# Designing a minibinder against SepF

This site on the cell division protein SepF from Coprobacillaceae poses a mixed chemical problem: a binder must cover nonpolar helical surface while accommodating the acidic and basic side chains around it. The starting design is a helical minibinder of 85 residues. Every structure and outcome here is a computational prediction, and none comes from an assay.

Target sequence: MLENIKSWLFDESGEDNQQESHQIKNEVVRWNVNNIDQLDSIGDDFKNHKIIVCTFNDNVIKRALDFISGLCYVLQYQDIKINDDTYMFLPSYISYESKGQ

Starting binder: SLEAQLKLLMERVKEIEELEDDDRNNVLGLLWVFEEFVKEYNSASPEEKEKLKEEGEELQKRMDEKLSKIEKKYGIKFEDFRKEN

The predicted pose of the binder on its target:
Amino acid sequence: MLENIKSWLFDESGEDNQQESHQIKNEVVRWNVNNIDQLDSIGDDFKNHKIIVCTFNDNVIKRALDFISGLCYVLQYQDIKINDDTYMFLPSYISYESKGQ
Amino acid sequence: SLEAQLKLLMERVKEIEELEDDDRNNVLGLLWVFEEFVKEYNSASPEEKEKLKEEGEELQKRMDEKLSKIEKKYGIKFEDFRKEN
């Protein structure tokens, strides 16, 4: 078990805090991803609960999507494949439907 | 420091040969989120820290859950990879 990691930040805090719901802005950000170094900045947009649309260059898509899958798991994001190189990522509170003609 | 320990763990994860590439990169992504959260928490004002605590607990819970699943799958313990050899 990884309890050592869990205790690193919140070990015996003792402080009682009521968490207040913060207003979450529904910003949409489009990324053209062609370098793994961009993942840090893309991650910041995930942390800020933005709707994110990424178009990936072929040479980074596999590694980038595996990394982003980890982000989505922890941040409870939906990942939606639009086509072979384009994905949309939604916070869990946003509903998505795919409809045809 | 916790940030330093997380950086060391992420470097060790890159070296764990037992991990398949998709699981390795997936683990690196979730650790990245936690490391970035720790940086934000450590630089936050006392008022901001109070607001971040619940989010941090939820992130850590989900990270611990996923890491435990990977540990079972590969028969490894990430705790062992935080230490200098």
């Amino acid at each position: 078990m990884l309890e050592n990691i869990k205790s690193w930040l919140f070990d015996e805090s003792g402080e009682d805090n009521q968490q207040e719901s913060h207003q979450i802005k529904n910003e949409v950000v489009r990324w053209n991803v062609n370098n793994i170094d961009q993942l840090d900045s893309i991650g910041d947009d995930f942390k800020n609960h933005k709707i994110i649309v990424c178009t990936f260059n072929d040479n980074v898509i596999k590694r980038a999507l595996d990394f982003i899958s980890g982000l989505c798991y922890v941040l409870q994001y939906q990942d939606i494949k639009i086509n072979d190189d384009t994905y949309m990522f939604l916070p869990s509170y946003i509903s998505y439907e795919s409809k045809g003609q | 420091s916790l940030e330093a320990q997380l950086k060391l763990l992420m470097e060790r994860v890159k070296e764990i040969e037992e991990l398949e590439d998709d699981d390795r990169n997936n683990v690196l992504g979730l650790l990245w989120v936690f490391e970035e959260f720790v940086k934000e928490y450590n630089s936050a004002s006392p008022e901001e820290k109070e607001k971040l605590k619940e989010e941090g607990e939820e992130l850590q819970k989900r990270m611990d859950e996923k890491l435990s699943k990977i540990e079972k799958k590969y028969g490894i313990k990430f705790e062992d990879f935080r230490k200098e050899n």

Each variant is compared with the template, the best design so far, which changes only where stated. Substitutions are always in the binder.

## D22A

Binder Asp22, in helix 2, grazes target Asp66. What does alanine do here?

Result: Computed binding goes up, and D22A enters the template. Ala22 also only grazes Asp66, but the pose shifts. Removing a negative charge near another may help.

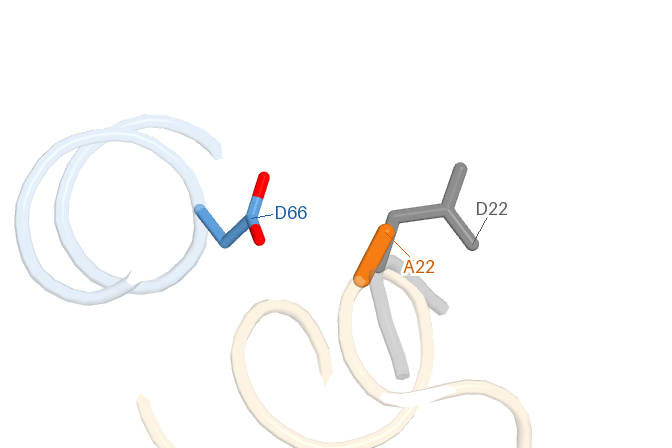
D22A beside target Asp66, with the old side chain gray, the new one orange and the target blue. Dashes in these pictures mark polar contacts in a single prediction; the text follows the consensus of the predictions, so the two can differ.

## A22S

Binder Ala22 has marginal contact with target Asp66. Does adding a hydroxyl matter?

Result: The ranking is about the same. Ser22 hydrogen-bonds to Asp66, perhaps merely replacing bonds to water.

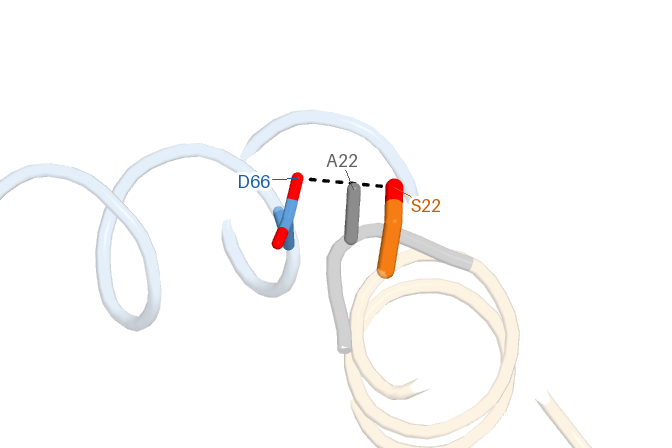
A22S beside target Asp66.

## R62Y

Binder Arg62, in helix 3, lies against target Val74 and Gln76, hydrogen-bonding to the Val74 backbone and to Gln76. How does tyrosine compare?

Result: The predicted loss is large, and no reliable pose emerges. A rigid ring may not fit where flexible arginine reaches the backbone.

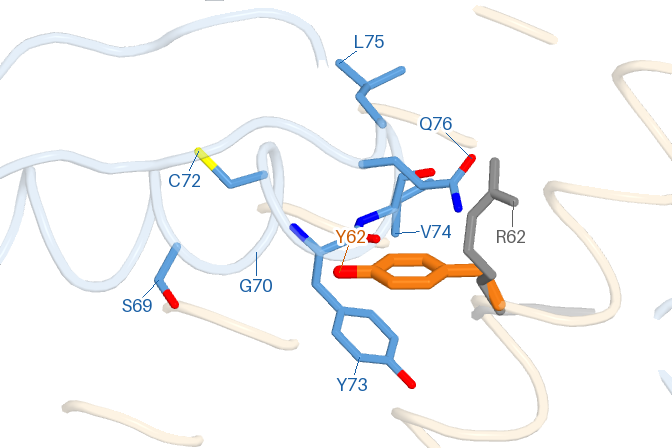
R62Y laid onto the template's pose, near target Tyr73, Val74 and Gln76.

## K66L

Binder Lys66, in helix 3, rests against target Tyr73. What happens with leucine?

Result: Computed binding drops sharply, leaving the binder's placement uncertain. Leucine's branched shape may sit poorly beside the ring.

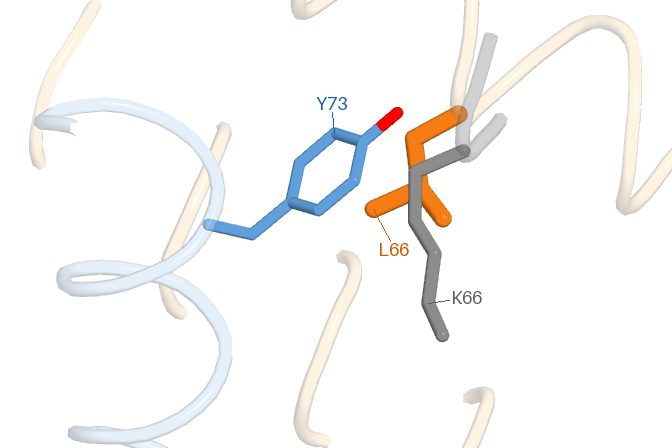
K66L beside target Tyr73.

## N25H

Binder Asn25, in helix 2, contacts target Asp66. How does histidine fare?

Result: Predicted binding holds steady. His25 reaches target Arg63 as well, but this added polar contact appears to contribute little.

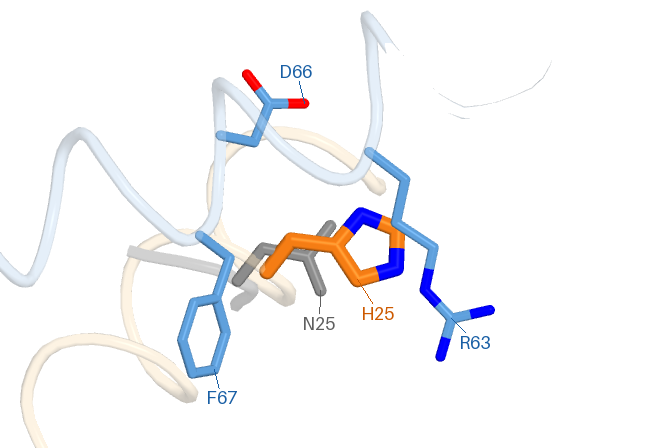
N25H near target Arg63, Asp66 and Phe67.

## E36Y

Binder Glu36, in helix 2, touches target Lys47 and sits near the like charge of target Asp44. What does neutral tyrosine do?

Result: It is predicted to destabilize the complex greatly, with no dependable pose. Attraction to Lys47 may outweigh repulsion from Asp44, or the ring may be too bulky.

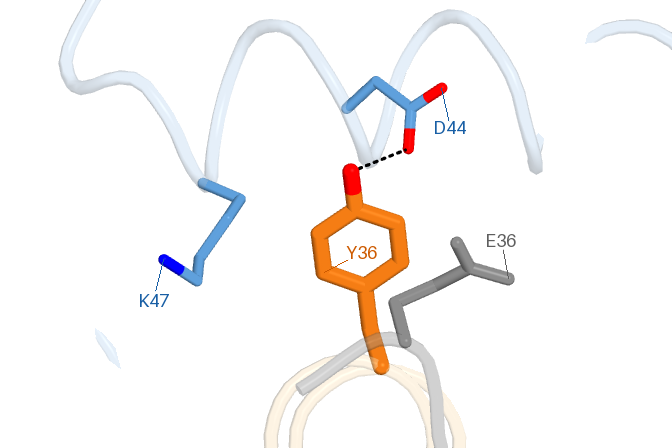
E36Y near target Asp44 and Lys47.

## E50Y

Binder Glu50, in helix 3, brushes target Asn17. Does tyrosine make a difference?

Result: The variant ranks about level. Tyr50 only skims target Asp16, Asn17 and Gln19, probably burying little surface.

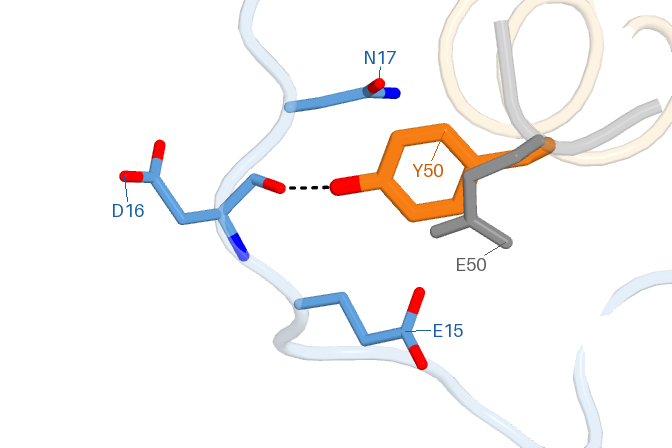
E50Y near target Glu15, Asp16 and Asn17.

## E57L

Binder Glu57, in helix 3, lies against target Phe10. What follows from a nonpolar leucine?

Result: Computed binding hardly moves. Leu57 touches target Phe10 and Glu12, and binder Asp64 gains contact with target Lys6, all apparently of little net value.

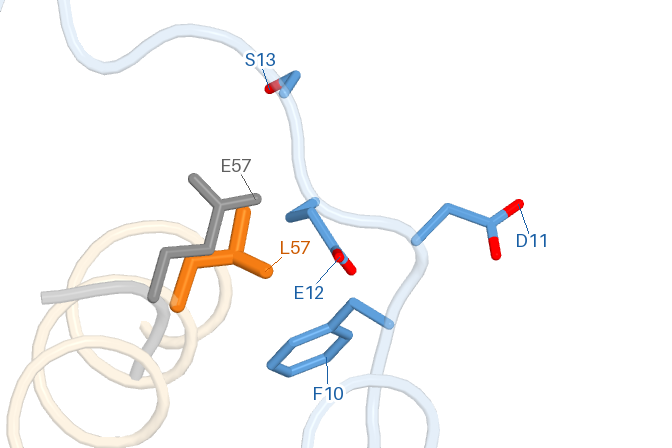
E57L near target Phe10, Asp11, Glu12 and Ser13.

## K66G

Binder Lys66 leans on target Tyr73. What if glycine removes the side chain?

Result: The predicted gain is large, and K66G joins the template. Gly66 scarcely meets Tyr73, but binder Leu30 now contacts target Tyr73 and Val74, and binder Glu65 contacts Tyr73. Binder Asn26 loses its hydrogen bond to the target Asp66 backbone. Glycine probably makes room for closer packing, which neither lysine nor leucine allows.

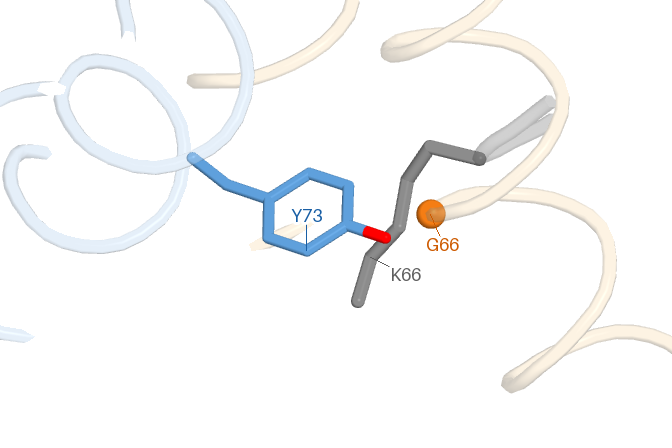
K66G beside target Tyr73.

## L2M

Binder Leu2, in helix 1, touches target Ile5 and Trp8. How does methionine compare?

Result: The ranking is essentially unchanged. Met2 holds no lasting target contact, suggesting that this packing is dispensable.

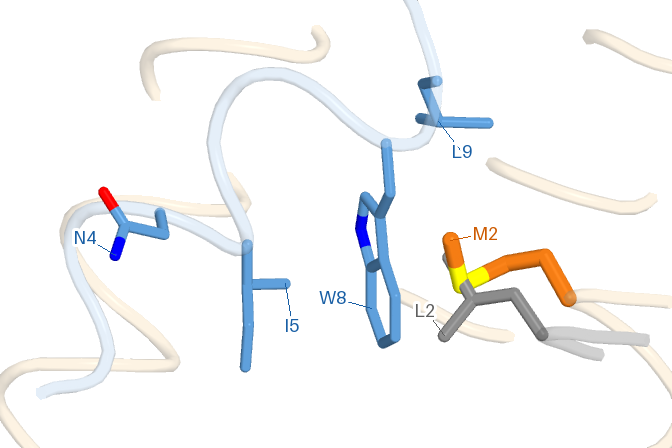
L2M near target Ile5, Trp8 and Leu9.

## K61E

Binder Lys61, in helix 3, has no consistent target partner. Does reversing its charge matter?

Result: Predicted binding stays similar, probably because Glu61 also lacks a partner. Elsewhere, binder Lys69 gains a hydrogen bond to target Tyr73.

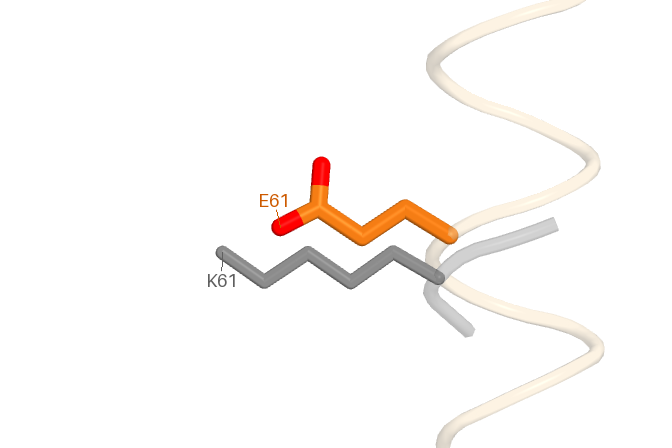
K61E, with no target residue close enough to draw.

## N26H, Y41F and R62N

In helix 2, binder Asn26 hydrogen-bonds to target Ser69, and binder Tyr41 touches target Trp8. Binder Arg62 contacts target Val74 and Gln76, bonding to the Val74 backbone. What do histidine, phenylalanine and asparagine do together?

Result: The variant is predicted to bind better and becomes the template. His26 keeps the Ser69 bond, lies against target Ser69 and Gly70, and bonds to the Gly70 backbone. Phe41 meets target Leu9, while Asn62 preserves both Val74 interactions. Binder Glu36 loses a salt bridge with target Lys47. The added histidine contacts may help, but no substitution can be credited alone.

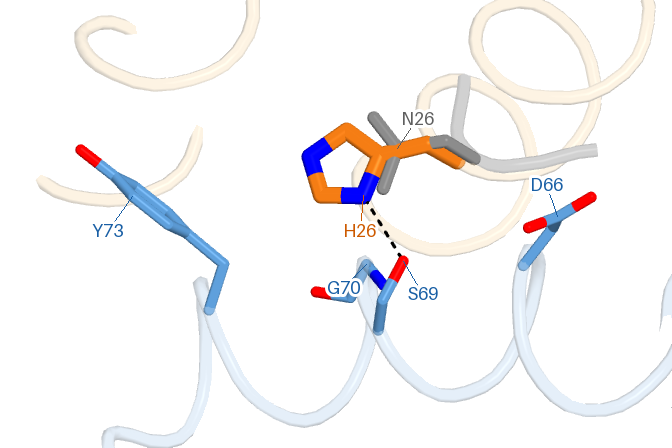
N26H near target Asp66, Ser69, Gly70 and Tyr73.

## E79R

Binder Glu79, in helix 4, sits near the like charge of target Glu3. What does a positive arginine do?

Result: There is no clear predicted gain or loss. Arg79 just brushes target Met1 and Leu2, and the original repulsion may be screened by water.

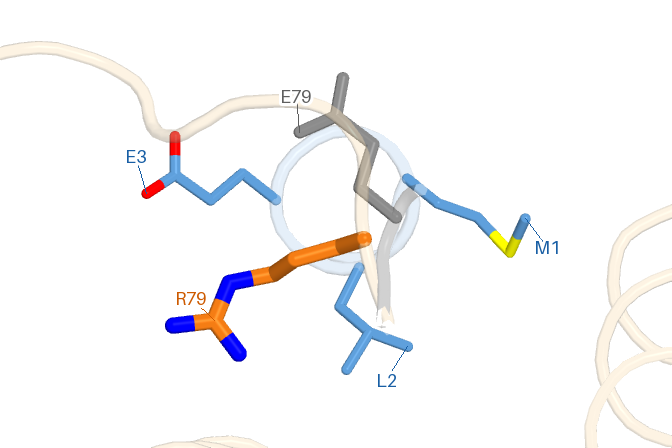
E79R near target Met1, Leu2 and Glu3.

## G29D

Binder Gly29, in helix 2, lightly touches target Phe67, Gly70 and Leu71. How does aspartate fare?

Result: The variant ranks far lower and cannot be placed with confidence. Aspartate probably forces both bulk and charge into a tight nonpolar space.

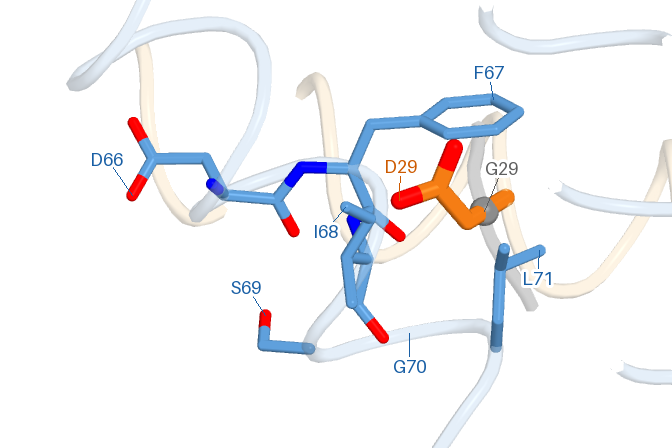
G29D laid onto the template's pose, near target Phe67, Gly70 and Leu71.

## E54H, N62D and R82A

Binder Glu54, in helix 3, has no regular target contact. Binder Asn62 touches target Val74 and bonds to its backbone, and binder Arg82, in helix 4, touches target Met1. What follows from changing all three?

Result: Computed binding goes down. His54 has no steady partner, Ala82 grazes target Leu2, and binder Lys53 gains contact with target Glu12. Asp62 still touches Val74 but bonds to target Gln76 instead. Aspartate cannot donate a hydrogen bond to a backbone carbonyl, a plausible cause that this variant does not isolate.

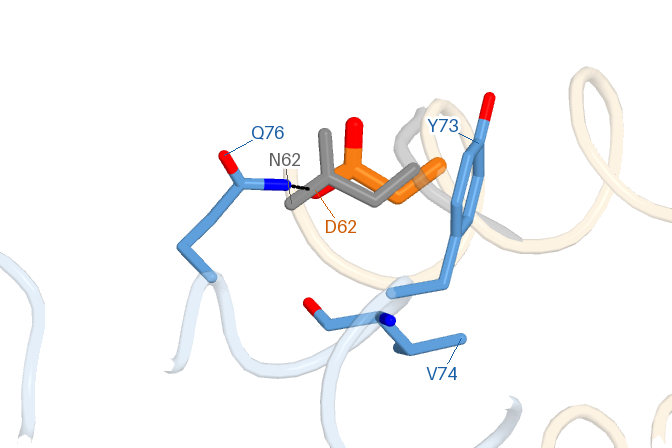
N62D near target Tyr73, Val74 and Gln76.

## G29R, E54H and K69I

Binder Gly29 skims target Phe67, Gly70 and Leu71, while binder Glu54 lacks a steady partner. Binder Lys69, in helix 3, hydrogen-bonds to target Tyr73. How do arginine, histidine and isoleucine compare?

Result: The variant is predicted to bind far worse, with no trustworthy pose. Crowding at position 29 would agree with G29D, although isoleucine also cannot make the Tyr73 bond.

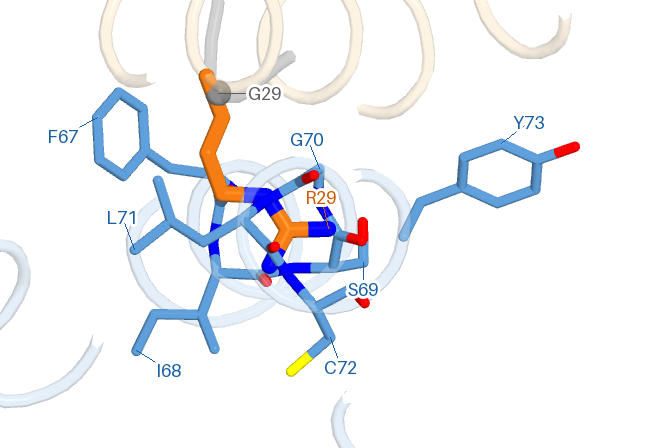
G29R laid onto the template's pose, near target Phe67, Gly70 and Leu71.

## R82W

Binder Arg82 rests on target Met1. What does tryptophan do there?

Result: Computed binding is little changed. Trp82 lies against target Leu2 instead, apparently an even trade.

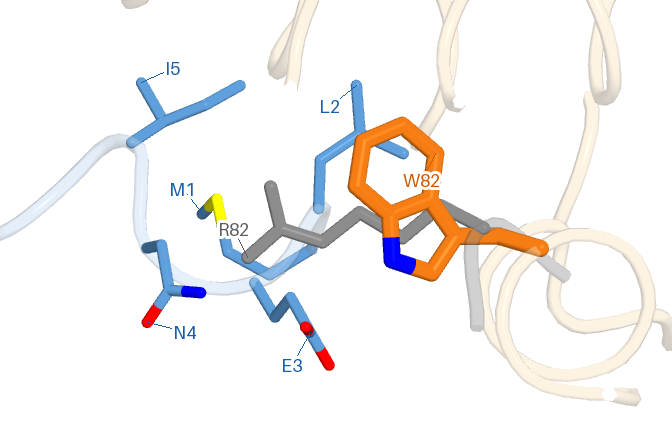
R82W near target Met1, Leu2 and Glu3.

## V33D, E57R and K69F

Binder Val33, in helix 2, nestles against target Leu71, Val74 and Leu75. Binder Glu57 touches target Phe10, and binder Lys69 bonds to target Tyr73. What happens with aspartate, arginine and phenylalanine?

Result: A large predicted loss follows, and the pose is unresolved. Burying Asp33 among nonpolar side chains is a likely cause, though the other substitutions may contribute.

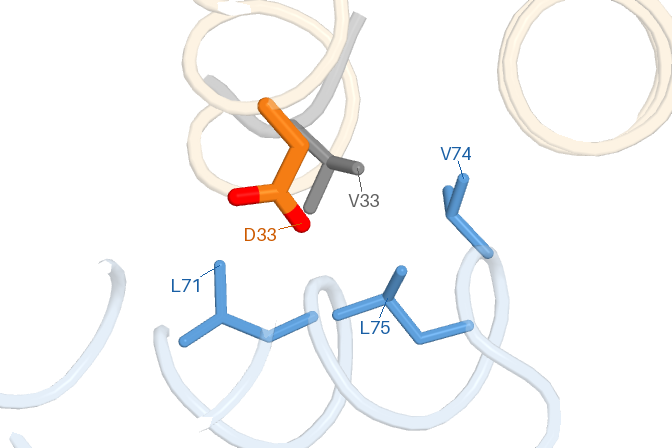
V33D laid onto the template's pose, near target Leu71, Val74 and Leu75.

## The final design: D22A, N26H, Y41F, R62N and K66G

The best design carries these substitutions and ranks far higher than the start, with a confidently predicted interface.

Final binder: SLEAQLKLLMERVKEIEELEDADRNHVLGLLWVFEEFVKEFNSASPEEKEKLKEEGEELQKNMDEGLSKIEKKYGIKFEDFRKEN

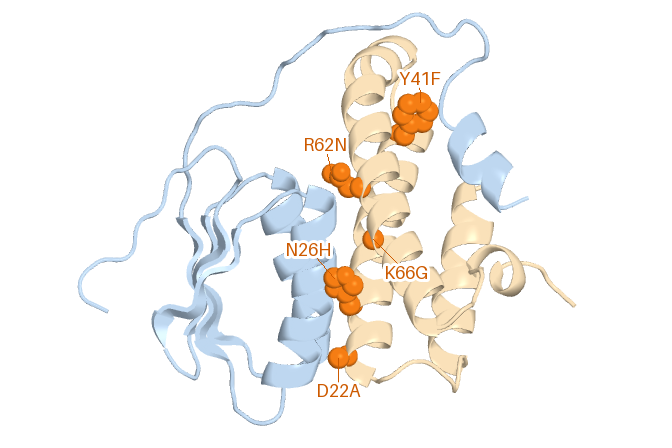
The final complex, with the target pale blue, the binder pale orange and side chains that differ from the start as orange spheres.

## What this target wants from a binder

The predictions favor a binder whose helix 2 lays nonpolar Leu28, Leu30, Trp32 and Val33 across target Phe67, Gly70, Leu71, Tyr73, Val74 and Leu75. Polar contacts border this core: binder Trp32 bonds to target Asp40, binder His26 to target Ser69 and Gly70, and binder Glu40 pairs with target Lys47. Most of these roles rest on the modelled structure rather than on isolated substitutions.

Small size matters too. The rankings favor glycine at binder positions 29 and 66, and a small neutral residue at 22. They also support keeping glutamate at 36 and, at 62, a hydrogen-bond donor that fits against the target Val74 backbone.

The predictions argue against tyrosine at binder positions 36 and 62, leucine at 66, bulk or charge at 29 and, less certainly, charge at 33. Single substitutions at the periphery leave computed binding about the same, even when they add contacts.